Biochemist: What is the target, and where does the antibody sit on it?

Structural biologist: It is a helix-turn-helix domain-containing protein from Nocardiopsaceae, and the modelled site spans helix, strand and loop residues. All structures and binding outcomes here come from computed predictions of each variant's interface, not from measurements.

Biochemist: The target sequence is: MRATAQLDPSGAAPDKTSLRQRSASQLWSVHETAAYLCVPEKTLYRWRYMETGPPSHRVGRYVRYVPDEVHAWVLQQP

The starting Fv is: VH: QVQLVQSGAEVKKPGASVKVSCKASGYTFTDFKIHWVRQAPGQGLEWMGYILPLKGTAKYNEKFKGKATMTSDTSASTAYMELSSLRSDDTAVYYCARNLPDKLTPLYWGQGTTVTVSS VL: DIVMTQSPSTLSASVGDRVTITCKASQSVDTKLAWYQQKPGKAPKLLISDASTLQSGVPSRFSGSGSGTEFTLTISSLQPDDFATYFCQQDDSTPLTFGQGTKLEIK

Modelled complex:
């Protein structure tokens, strides 16, 4: 996954569909995933340590999340 | 007062198996991993793997896959390591250790269990 | 696997000396490096975590530094209780790996 997705340079507010599509097509950082799930970043670190929570991937030295995998994980929660 | 107490020394013949226990106290057993580390006589330390009691799953050093089986019994707050098909080069002290919070770094260590494999 | 190489293998020193032990990793481990002390017949004791964080109950004469691939353990003024074997250990990735050890002996 290349780190390319930026807000639309035209200055227009993106519609909800456009933002969702861009977010779904990019890898998410720990920060972005925490914001999406409404949890502190340290919760994601704890979950990775306990081998629970949404799937994560090590890309080089960085931890990244695949948006569809995060969504699938959310749908599996009771 | 975290404490890890291991089972006693074992003397085994080649081809046998041994199961070492590590009873934990003083903390919530499922909040941490239990690591296994071996030390052959006069040698350094070698990480064998860990058990994650919360999920009942283990992570192994590839060197010990097929040799070691790591399990836990949450109701007894006890981790186990079984070594199969023992050879003389399995002679070592085997330690269990609990890690630091949210890190893999071993912090609290058991007293060690000496396993001697001789003909 | 990340290879951890310690130097020296043996170090002779006197009470009151300042000593340093070096640990080199075969690839960057950031600051995810620990130092242990081990005396004969005893389990290892954690001295330093995260390259420089002194563990509770460890005397302040012990200090750690470094990041990436090179790390040092320093004892500012040796005491009789400090003669032991020292190991570094990385916890950046599994398998966790230890250095071969440095035996600190009385001169």
């Amino acid at each position: 996954m290349r780190a390319t997705a930026q807000l639309d340079p035209s200055g227009a507010a993106p519609d909800k569909t456009s933002l969702r599509q861009r977010s779904a097509s990019q890898l998410w950082s720990v920060h972005e995933t925490a914001a999406y799930l409404c949890v502190p970043e340290k919760t994601l670190y704890r979950w990775r340590y306990m081998e629970t929570g949404p799937p994560s991937h090590r890309v080089g030295r960085y931890v990244r999340y695949v948006p569809d995998e995060v969504h699938a994980w959310v749908l599996q929660q009771p | 007062q975290v404490q890890l107490v291991q089972s006693g020394a074992e003397v085994k013949k080649p081809g046998a198996s041994v199961k070492v226990s590590c009873k934990a106290s003083g903390y919530t057993f499922t909040d941490f991993k239990i690591h296994w580390v071996r030390q052959a006589p006069g040698q350094g330390l070698e990480w064998m793997g860990y058990i994650l009691p919360l999920k009942g799953t283990a992570k192994y050093n590839e060197k010990f896959k097929g040799k070691a089986t790591m399990t836990s019994d949450t109701s007894a707050s006890t981790a186990y390591m079984e070594l199969s098909s023992l050879r003389s080069d399995d002679t070592a002290v085997y330690y269990c250790a609990r890690n630091l919070p949210d890190k893999l770094t071993p912090l609290y260590w058991g007293q060690g269990t000496t396993v001697t494999v001789s003909s | 696997d990340i290879v951890m190489t310690q130097s020296p293998s043996t170090l002779s020193a006197s009470v009151g000396d300042r000593v340093t032990i070096t640990c080199k990793a075969s690839q960057s481990v950031d600051t995810k490096l620990a130092w242990y002390q081990q005396k004969p017949g005893k389990a290892p004791k954690l001295l330093i975590s995260d390259a420089s964080t002194l563990q509770s109950g460890v005397p302040s004469r012990f200090s750690g530094s470094g990041s990436g691939t090179e790390f040092t353990l320093t004892i500012s003024s040796l005491q009789p209780d400090d003669f032991a074997t020292y190991f570094c250990q990385q916890d950046d990735s599994t398998p966790l790996t230890f250095g071969q050890g440095t035996k600190l002996e009385i001169k």

Numbering runs sequentially along each chain. Binder residues carry VH or VL, and all others are the target's. What does VH Lys33 to His do?

Structural biologist: Predicted binding is essentially unchanged, so the start remains the incumbent, our running best. In CDR-H1, the lysine hydrogen-bonds to Tyr49, rests against it and forms a salt bridge with Glu51. Histidine instead touches Met50 and bonds to its backbone, which may compensate. VL Ser28 also loses its hydrogen bond to Arg61.

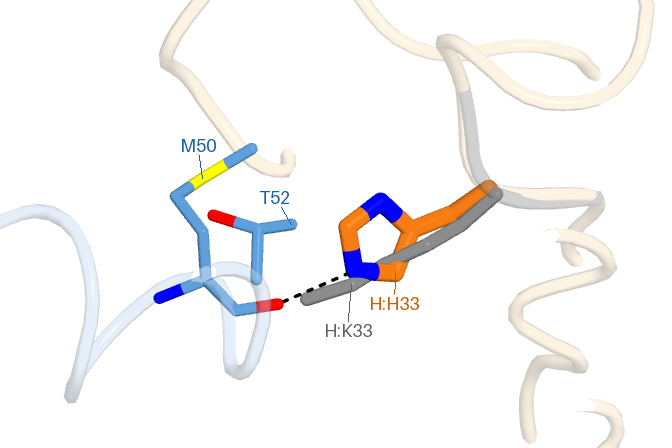
VH Lys33 to His, with the old side chain gray, the new one orange, and target Met50 and Thr52 blue. These views use one predicted model apiece and draw its polar contacts as dashes; a bond that most other predictions lack is treated as absent in the text.

Biochemist: What about VH Asp31 to Tyr?

Structural biologist: It is a poorer predicted binder. This CDR-H1 aspartate pairs with Arg46, and tyrosine lacks the negative charge to do so. That explanation is an inference, since the variant cannot be placed reliably.

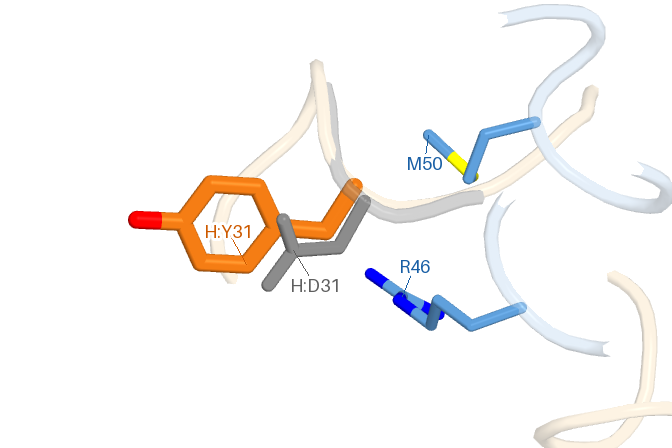
VH Asp31 to Tyr, overlaid on the earlier pose beside target Arg46 and Met50.

Biochemist: And VH Asp31 to Tyr together with VH Lys33 to Ile?

Structural biologist: Predicted affinity falls sharply, and no dependable pose emerges. CDR-H1 gives up the charges that pair with Arg46 and Glu51, so it plausibly loses two anchors at once.

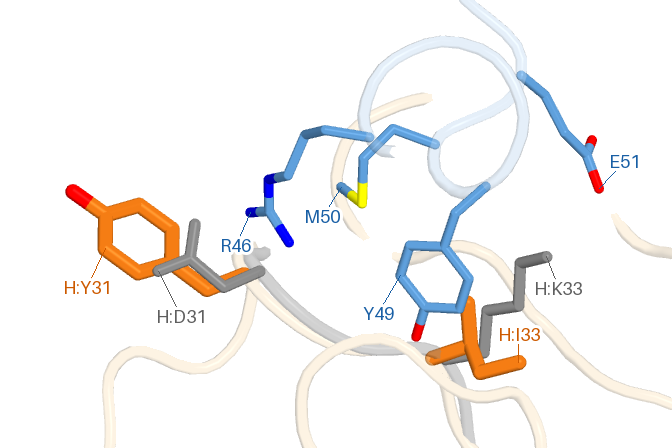
VH Asp31 to Tyr and Lys33 to Ile, overlaid on the earlier pose with target Arg46, Tyr49, Met50 and Glu51.

Biochemist: How does VH Asp31 to Trp fare with VH Lys103 to Met?

Structural biologist: It scores below the incumbent, with its placement uncertain. The CDR-H3 lysine only grazes Tyr49, so losing the aspartate's salt bridge to Arg46 seems the likelier cause, though this round cannot separate the changes.

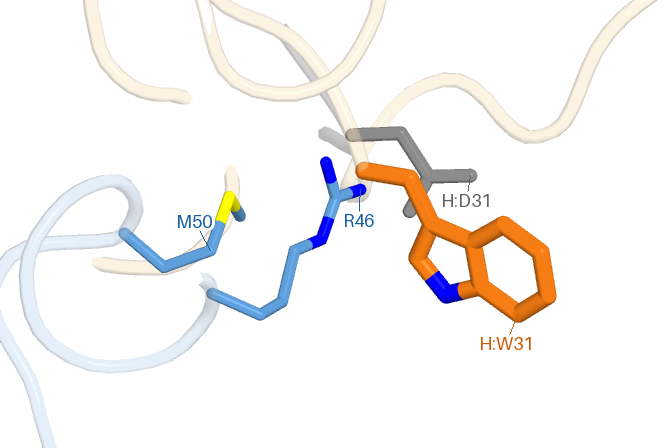
VH Asp31 to Trp, with target Arg46 and Met50.

Biochemist: What happens in CDR-H2 with VH Leu52 to Thr?

Structural biologist: Predicted binding is greatly reduced. Leucine lies against Met50 and Glu51. The variant's contacts are unresolved, but a shorter, more polar threonine probably cannot cover that surface.

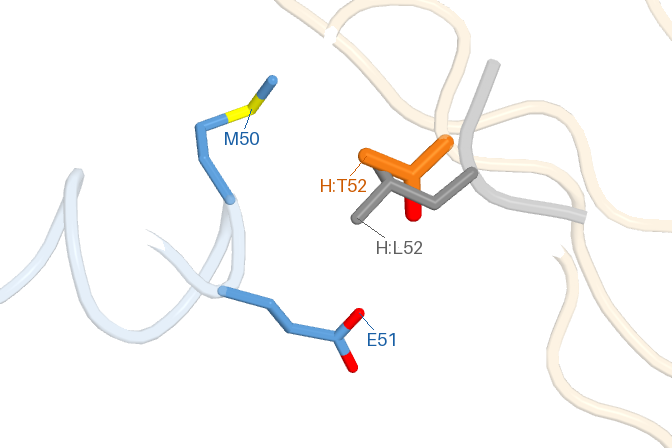
VH Leu52 to Thr, with target Met50 and Glu51.

Biochemist: And VH Lys33 to Ile alone?

Structural biologist: That is a much poorer predicted binder, with no trustworthy pose, even though VH Asp31 is intact. Lysine and histidine can both donate a side-chain hydrogen bond to the target's backbone. Isoleucine cannot, and it offers Glu51 no charge, which may explain the difference.

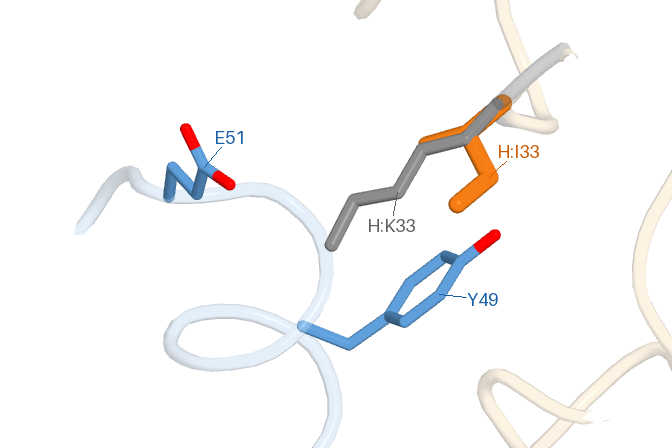
VH Lys33 to Ile, overlaid on the earlier pose beside target Tyr49 and Glu51.

Biochemist: What does VH Leu104 to Asn do?

Structural biologist: It scores about level with the incumbent, which stays. This CDR-H3 leucine only brushes Tyr49. Asparagine makes fuller contact there, but with no evident benefit.

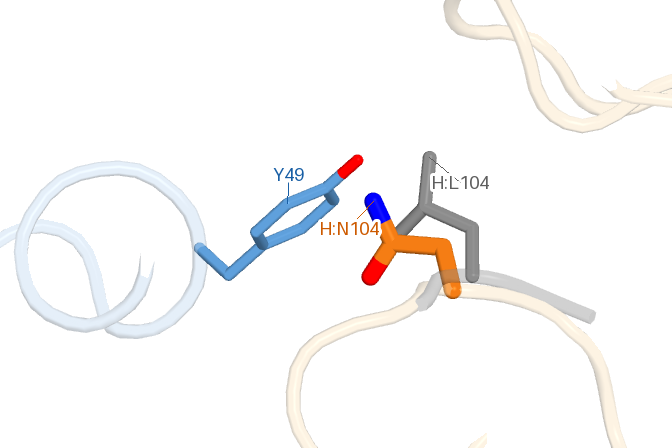
VH Leu104 to Asn, with target Tyr49.

Biochemist: How about VH Phe32 to Leu with VH Leu100 to Trp?

Structural biologist: Predicted affinity falls. Both original residues, in CDR-H1 and CDR-H3 respectively, hardly reach Tyr49, and the variant has no reliable pose. The contacts do not explain this loss.

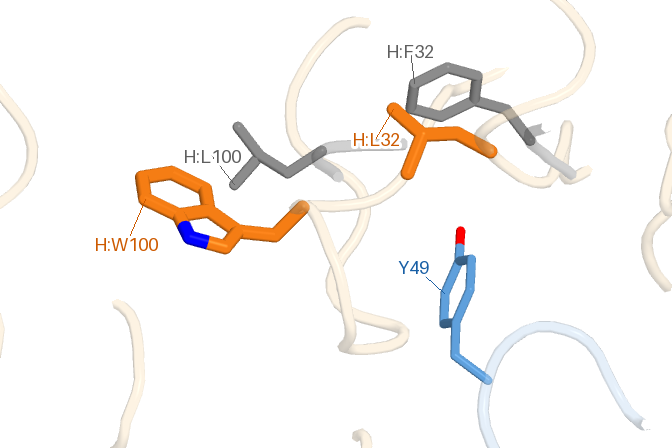
VH Phe32 to Leu and Leu100 to Trp, with target Tyr49.

Biochemist: What comes of VH Leu54 to Tyr with VL Asp92 to Trp?

Structural biologist: Predicted binding is improved, making this the incumbent. In CDR-H2, tyrosine rests on Met50 as leucine does. In CDR-L3, tryptophan gives up the salt bridge to Arg58 but keeps the backbone hydrogen bond and spreads across Arg58, Gly60 and Arg61. VL Ser28 loses its bond to Arg61. A broad ring suits arginine's flat face and glycine's exposed backbone, though either change could supply the gain.

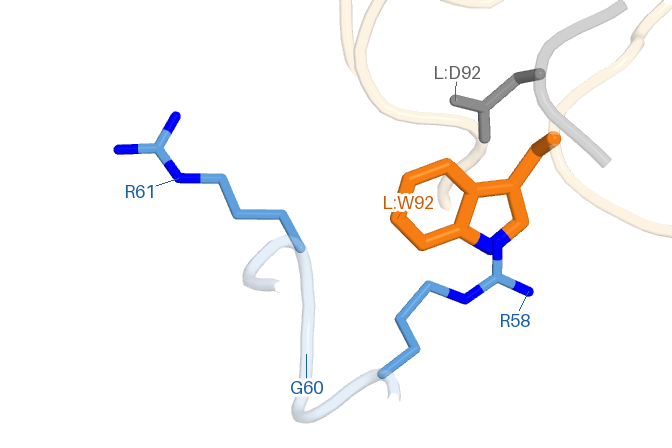
VL Asp92 to Trp, with target Arg58, Gly60 and Arg61.

Biochemist: From there, what about VH Asp102 to Ile with VL Asp30 to Gln?

Structural biologist: The pair scores below the incumbent. In CDR-H3, isoleucine trades a salt bridge with Arg46 for packing against Tyr45, Arg46 and Tyr49. The CDR-L1 position touches Arg61 either way. Removing two negative charges near arginines may cost more than the packing returns.

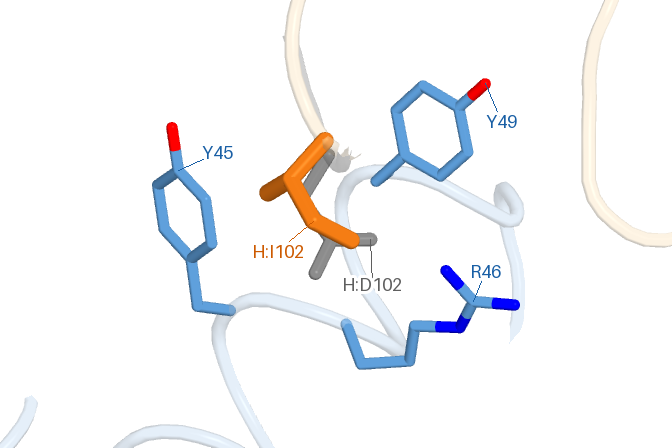
VH Asp102 to Ile, with target Tyr45, Arg46 and Tyr49.

Biochemist: And VH Lys33 to Tyr?

Structural biologist: Predicted affinity falls steeply, and the pose is uncertain. Tyrosine can donate a hydrogen bond, but its long, rigid ring may fit poorly where lysine meets Tyr49 and Glu51 and the smaller histidine is tolerated.

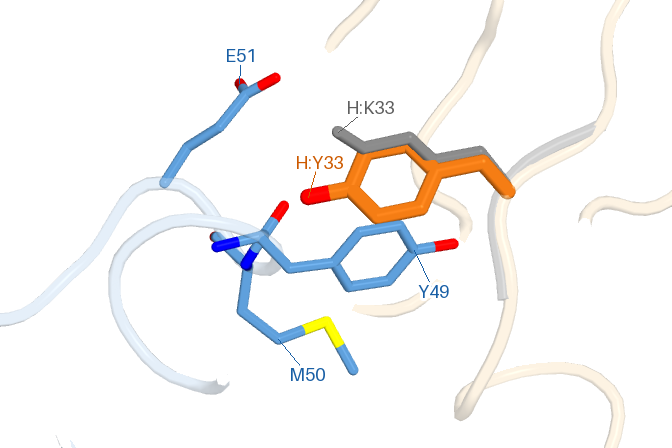
VH Lys33 to Tyr, overlaid on the earlier pose with target Tyr49, Met50 and Glu51.

Biochemist: What about VH Asp31 to Thr with VH Phe32 to Trp?

Structural biologist: This is a far poorer predicted binder, without a dependable pose. The incumbent's aspartate holds Arg46 through a salt bridge and a backbone hydrogen bond, while the phenylalanine just skims Tyr49. Lost charge and added bulk could both contribute.

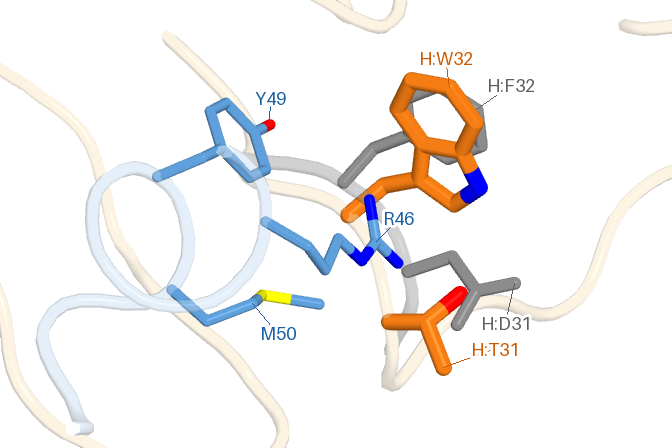
VH Asp31 to Thr and Phe32 to Trp, overlaid on the earlier pose with target Arg46, Tyr49 and Met50.

Biochemist: How does VH Asn99 to Tyr fare?

Structural biologist: Predicted affinity rises, and the change is carried forward. The CDR-H3 asparagine touches Tyr49 and hydrogen-bonds to it, whereas tyrosine bonds through its own backbone. VH Leu100 and VH Pro101 now settle against Tyr49, while VH Asp102 loses its salt bridge to Arg46. The benefit may therefore come from how the whole loop sits.

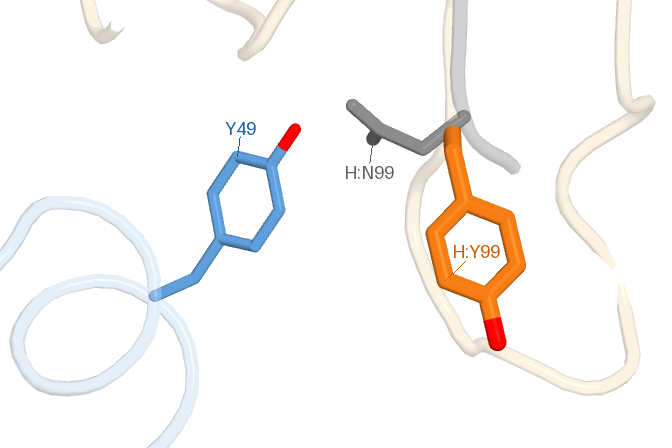
VH Asn99 to Tyr, with target Tyr49.

Biochemist: And VH Lys55 to Tyr with VH Leu100 to Asp?

Structural biologist: It scores far below the incumbent. The CDR-H2 lysine lies along Glu51 and bonds to its backbone, but tyrosine only grazes Met50 and Thr52. Aspartate loses the leucine's contact with Tyr49, and VH Tyr99 exchanges its backbone bond there for packing. Both loops seem to lose grip, so neither change takes sole blame.

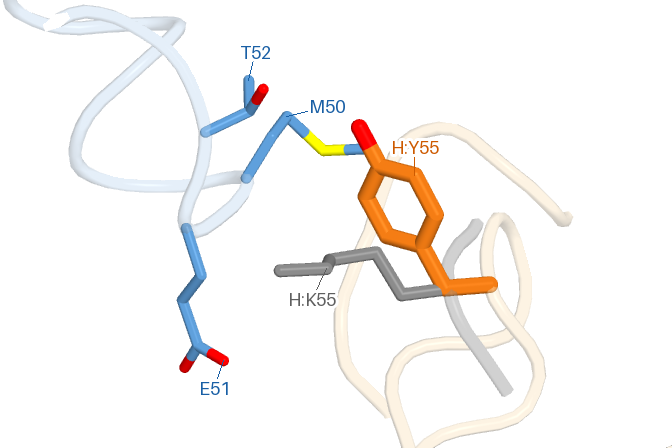
VH Lys55 to Tyr, with target Met50, Glu51 and Thr52.

Biochemist: What follows from VH Lys33 to Asn with VH Pro101 to Ile?

Structural biologist: Predicted binding is severely reduced, and the new contacts are unclear. Neutral, short asparagine may miss the lysine's partners, Tyr49 and Glu51. Replacing proline could also loosen the stretch of CDR-H3 that rests on Tyr49.

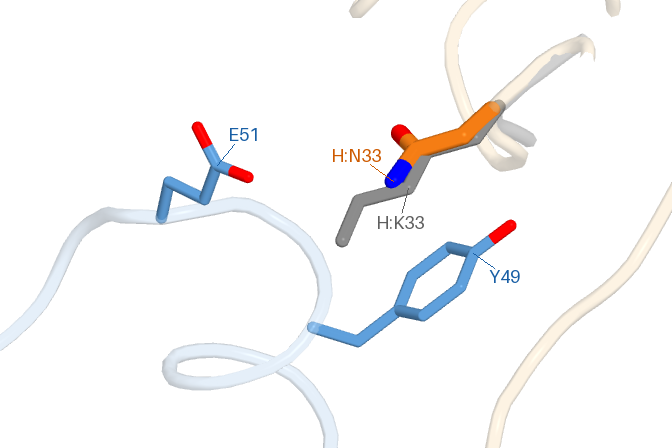
VH Lys33 to Asn, overlaid on the earlier pose beside target Tyr49 and Glu51.

Biochemist: How about VH Tyr99 to Asp with VL Asp91 to Glu?

Structural biologist: It is a better predicted binder and becomes the incumbent. VH Asp99 touches Tyr49 and makes a side-chain hydrogen bond to it, replacing the backbone one. VH Asp102 regains its salt bridge to Arg46 and lies against Arg46 and Tyr49, while VH Leu100 and VH Pro101 lose their packing. A small acceptor plausibly suits Tyr49. The CDR-L3 position makes no consistent target contact before or after, but could contribute indirectly.

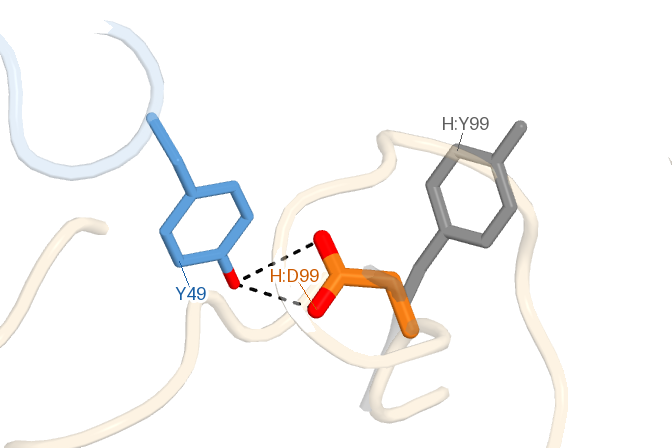
VH Tyr99 to Asp, with target Tyr49.

Biochemist: What does VH Leu52 to Val do?

Structural biologist: Predicted affinity falls. Valine scarcely reaches Met50 and Glu51, which leucine covers, although VH Lys33 gains packing against Glu51. Together with the threonine round, this suggests the position needs reach as well as nonpolar character.

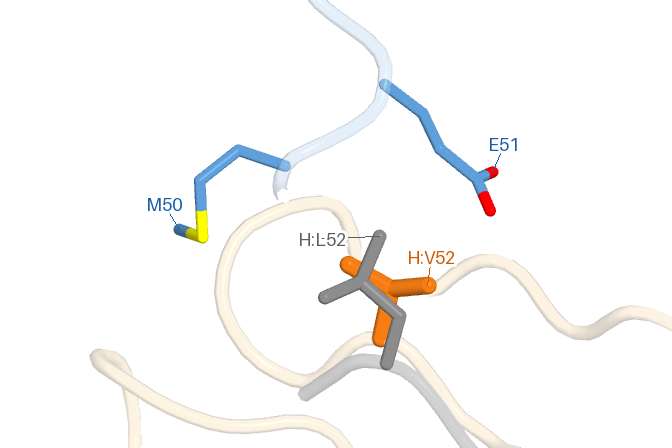
VH Leu52 to Val, with target Met50 and Glu51.

Biochemist: And VH Lys33 to Trp with VH Asp102 to Val?

Structural biologist: Predicted binding is greatly reduced. Tryptophan keeps the Tyr49 contacts and touches Glu51, and valine rests against Tyr45 and Arg46, but both original salt bridges disappear. Glu51 pairs with VH Lys59 instead, losing its hydrogen bond to VH Tyr50 and its packing with VH Tyr50 and VH Leu52. The new packing apparently cannot replace that network.

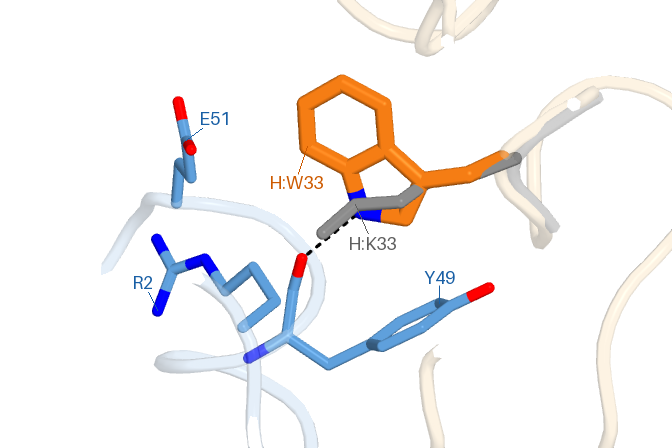
VH Lys33 to Trp, with the old binder overlaid on the new pose near target Arg2, Tyr49 and Glu51.

Biochemist: Which design comes out best overall?

Structural biologist: The one carrying VH Leu54 to Tyr, VH Asn99 to Asp, VL Asp91 to Glu and VL Asp92 to Trp. It is a far better predicted binder than the start, with a confidently modelled interface.

Its sequence is: VH: QVQLVQSGAEVKKPGASVKVSCKASGYTFTDFKIHWVRQAPGQGLEWMGYILPYKGTAKYNEKFKGKATMTSDTSASTAYMELSSLRSDDTAVYYCARDLPDKLTPLYWGQGTTVTVSS VL: DIVMTQSPSTLSASVGDRVTITCKASQSVDTKLAWYQQKPGKAPKLLISDASTLQSGVPSRFSGSGSGTEFTLTISSLQPDDFATYFCQQEWSTPLTFGQGTKLEIK

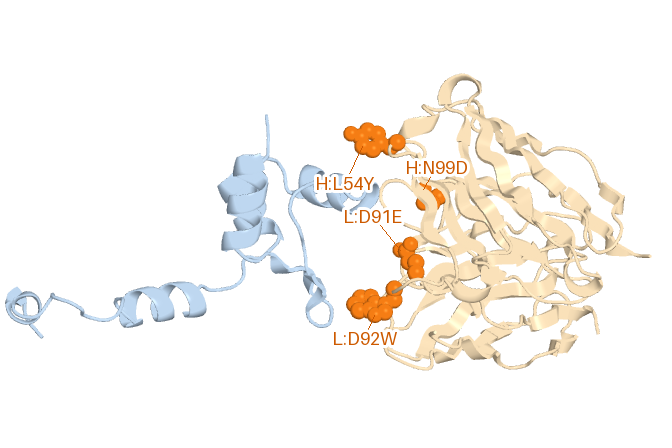
The whole final complex, with the target pale blue, the binder pale orange and side chains that differ from the start as orange spheres.

Biochemist: So what does this target want from a binder?

Structural biologist: The predictions favor acidic partners for Arg46, at VH Asp31 and VH Asp102, although one improved design lacks the latter's salt bridge. Around Tyr49 and Glu51, they favor a slender hydrogen-bond donor, VH Lys33, with histidine tolerated. VH Tyr50 and VH Lys55 add hydrogen bonds to Glu51, and VH Leu52 supplies nonpolar reach to Met50 and Glu51.

They also favor a small acceptor, VH Asp99, beside Tyr49, and aromatic rings at VH Tyr54 against Met50 and VL Trp92 across Arg58, Gly60 and Arg61, though each arrives in a paired change. They argue against shortening VH Leu52, replacing VH Lys33 with isoleucine or a large aromatic, and trading the acids facing Arg46 for neutral side chains.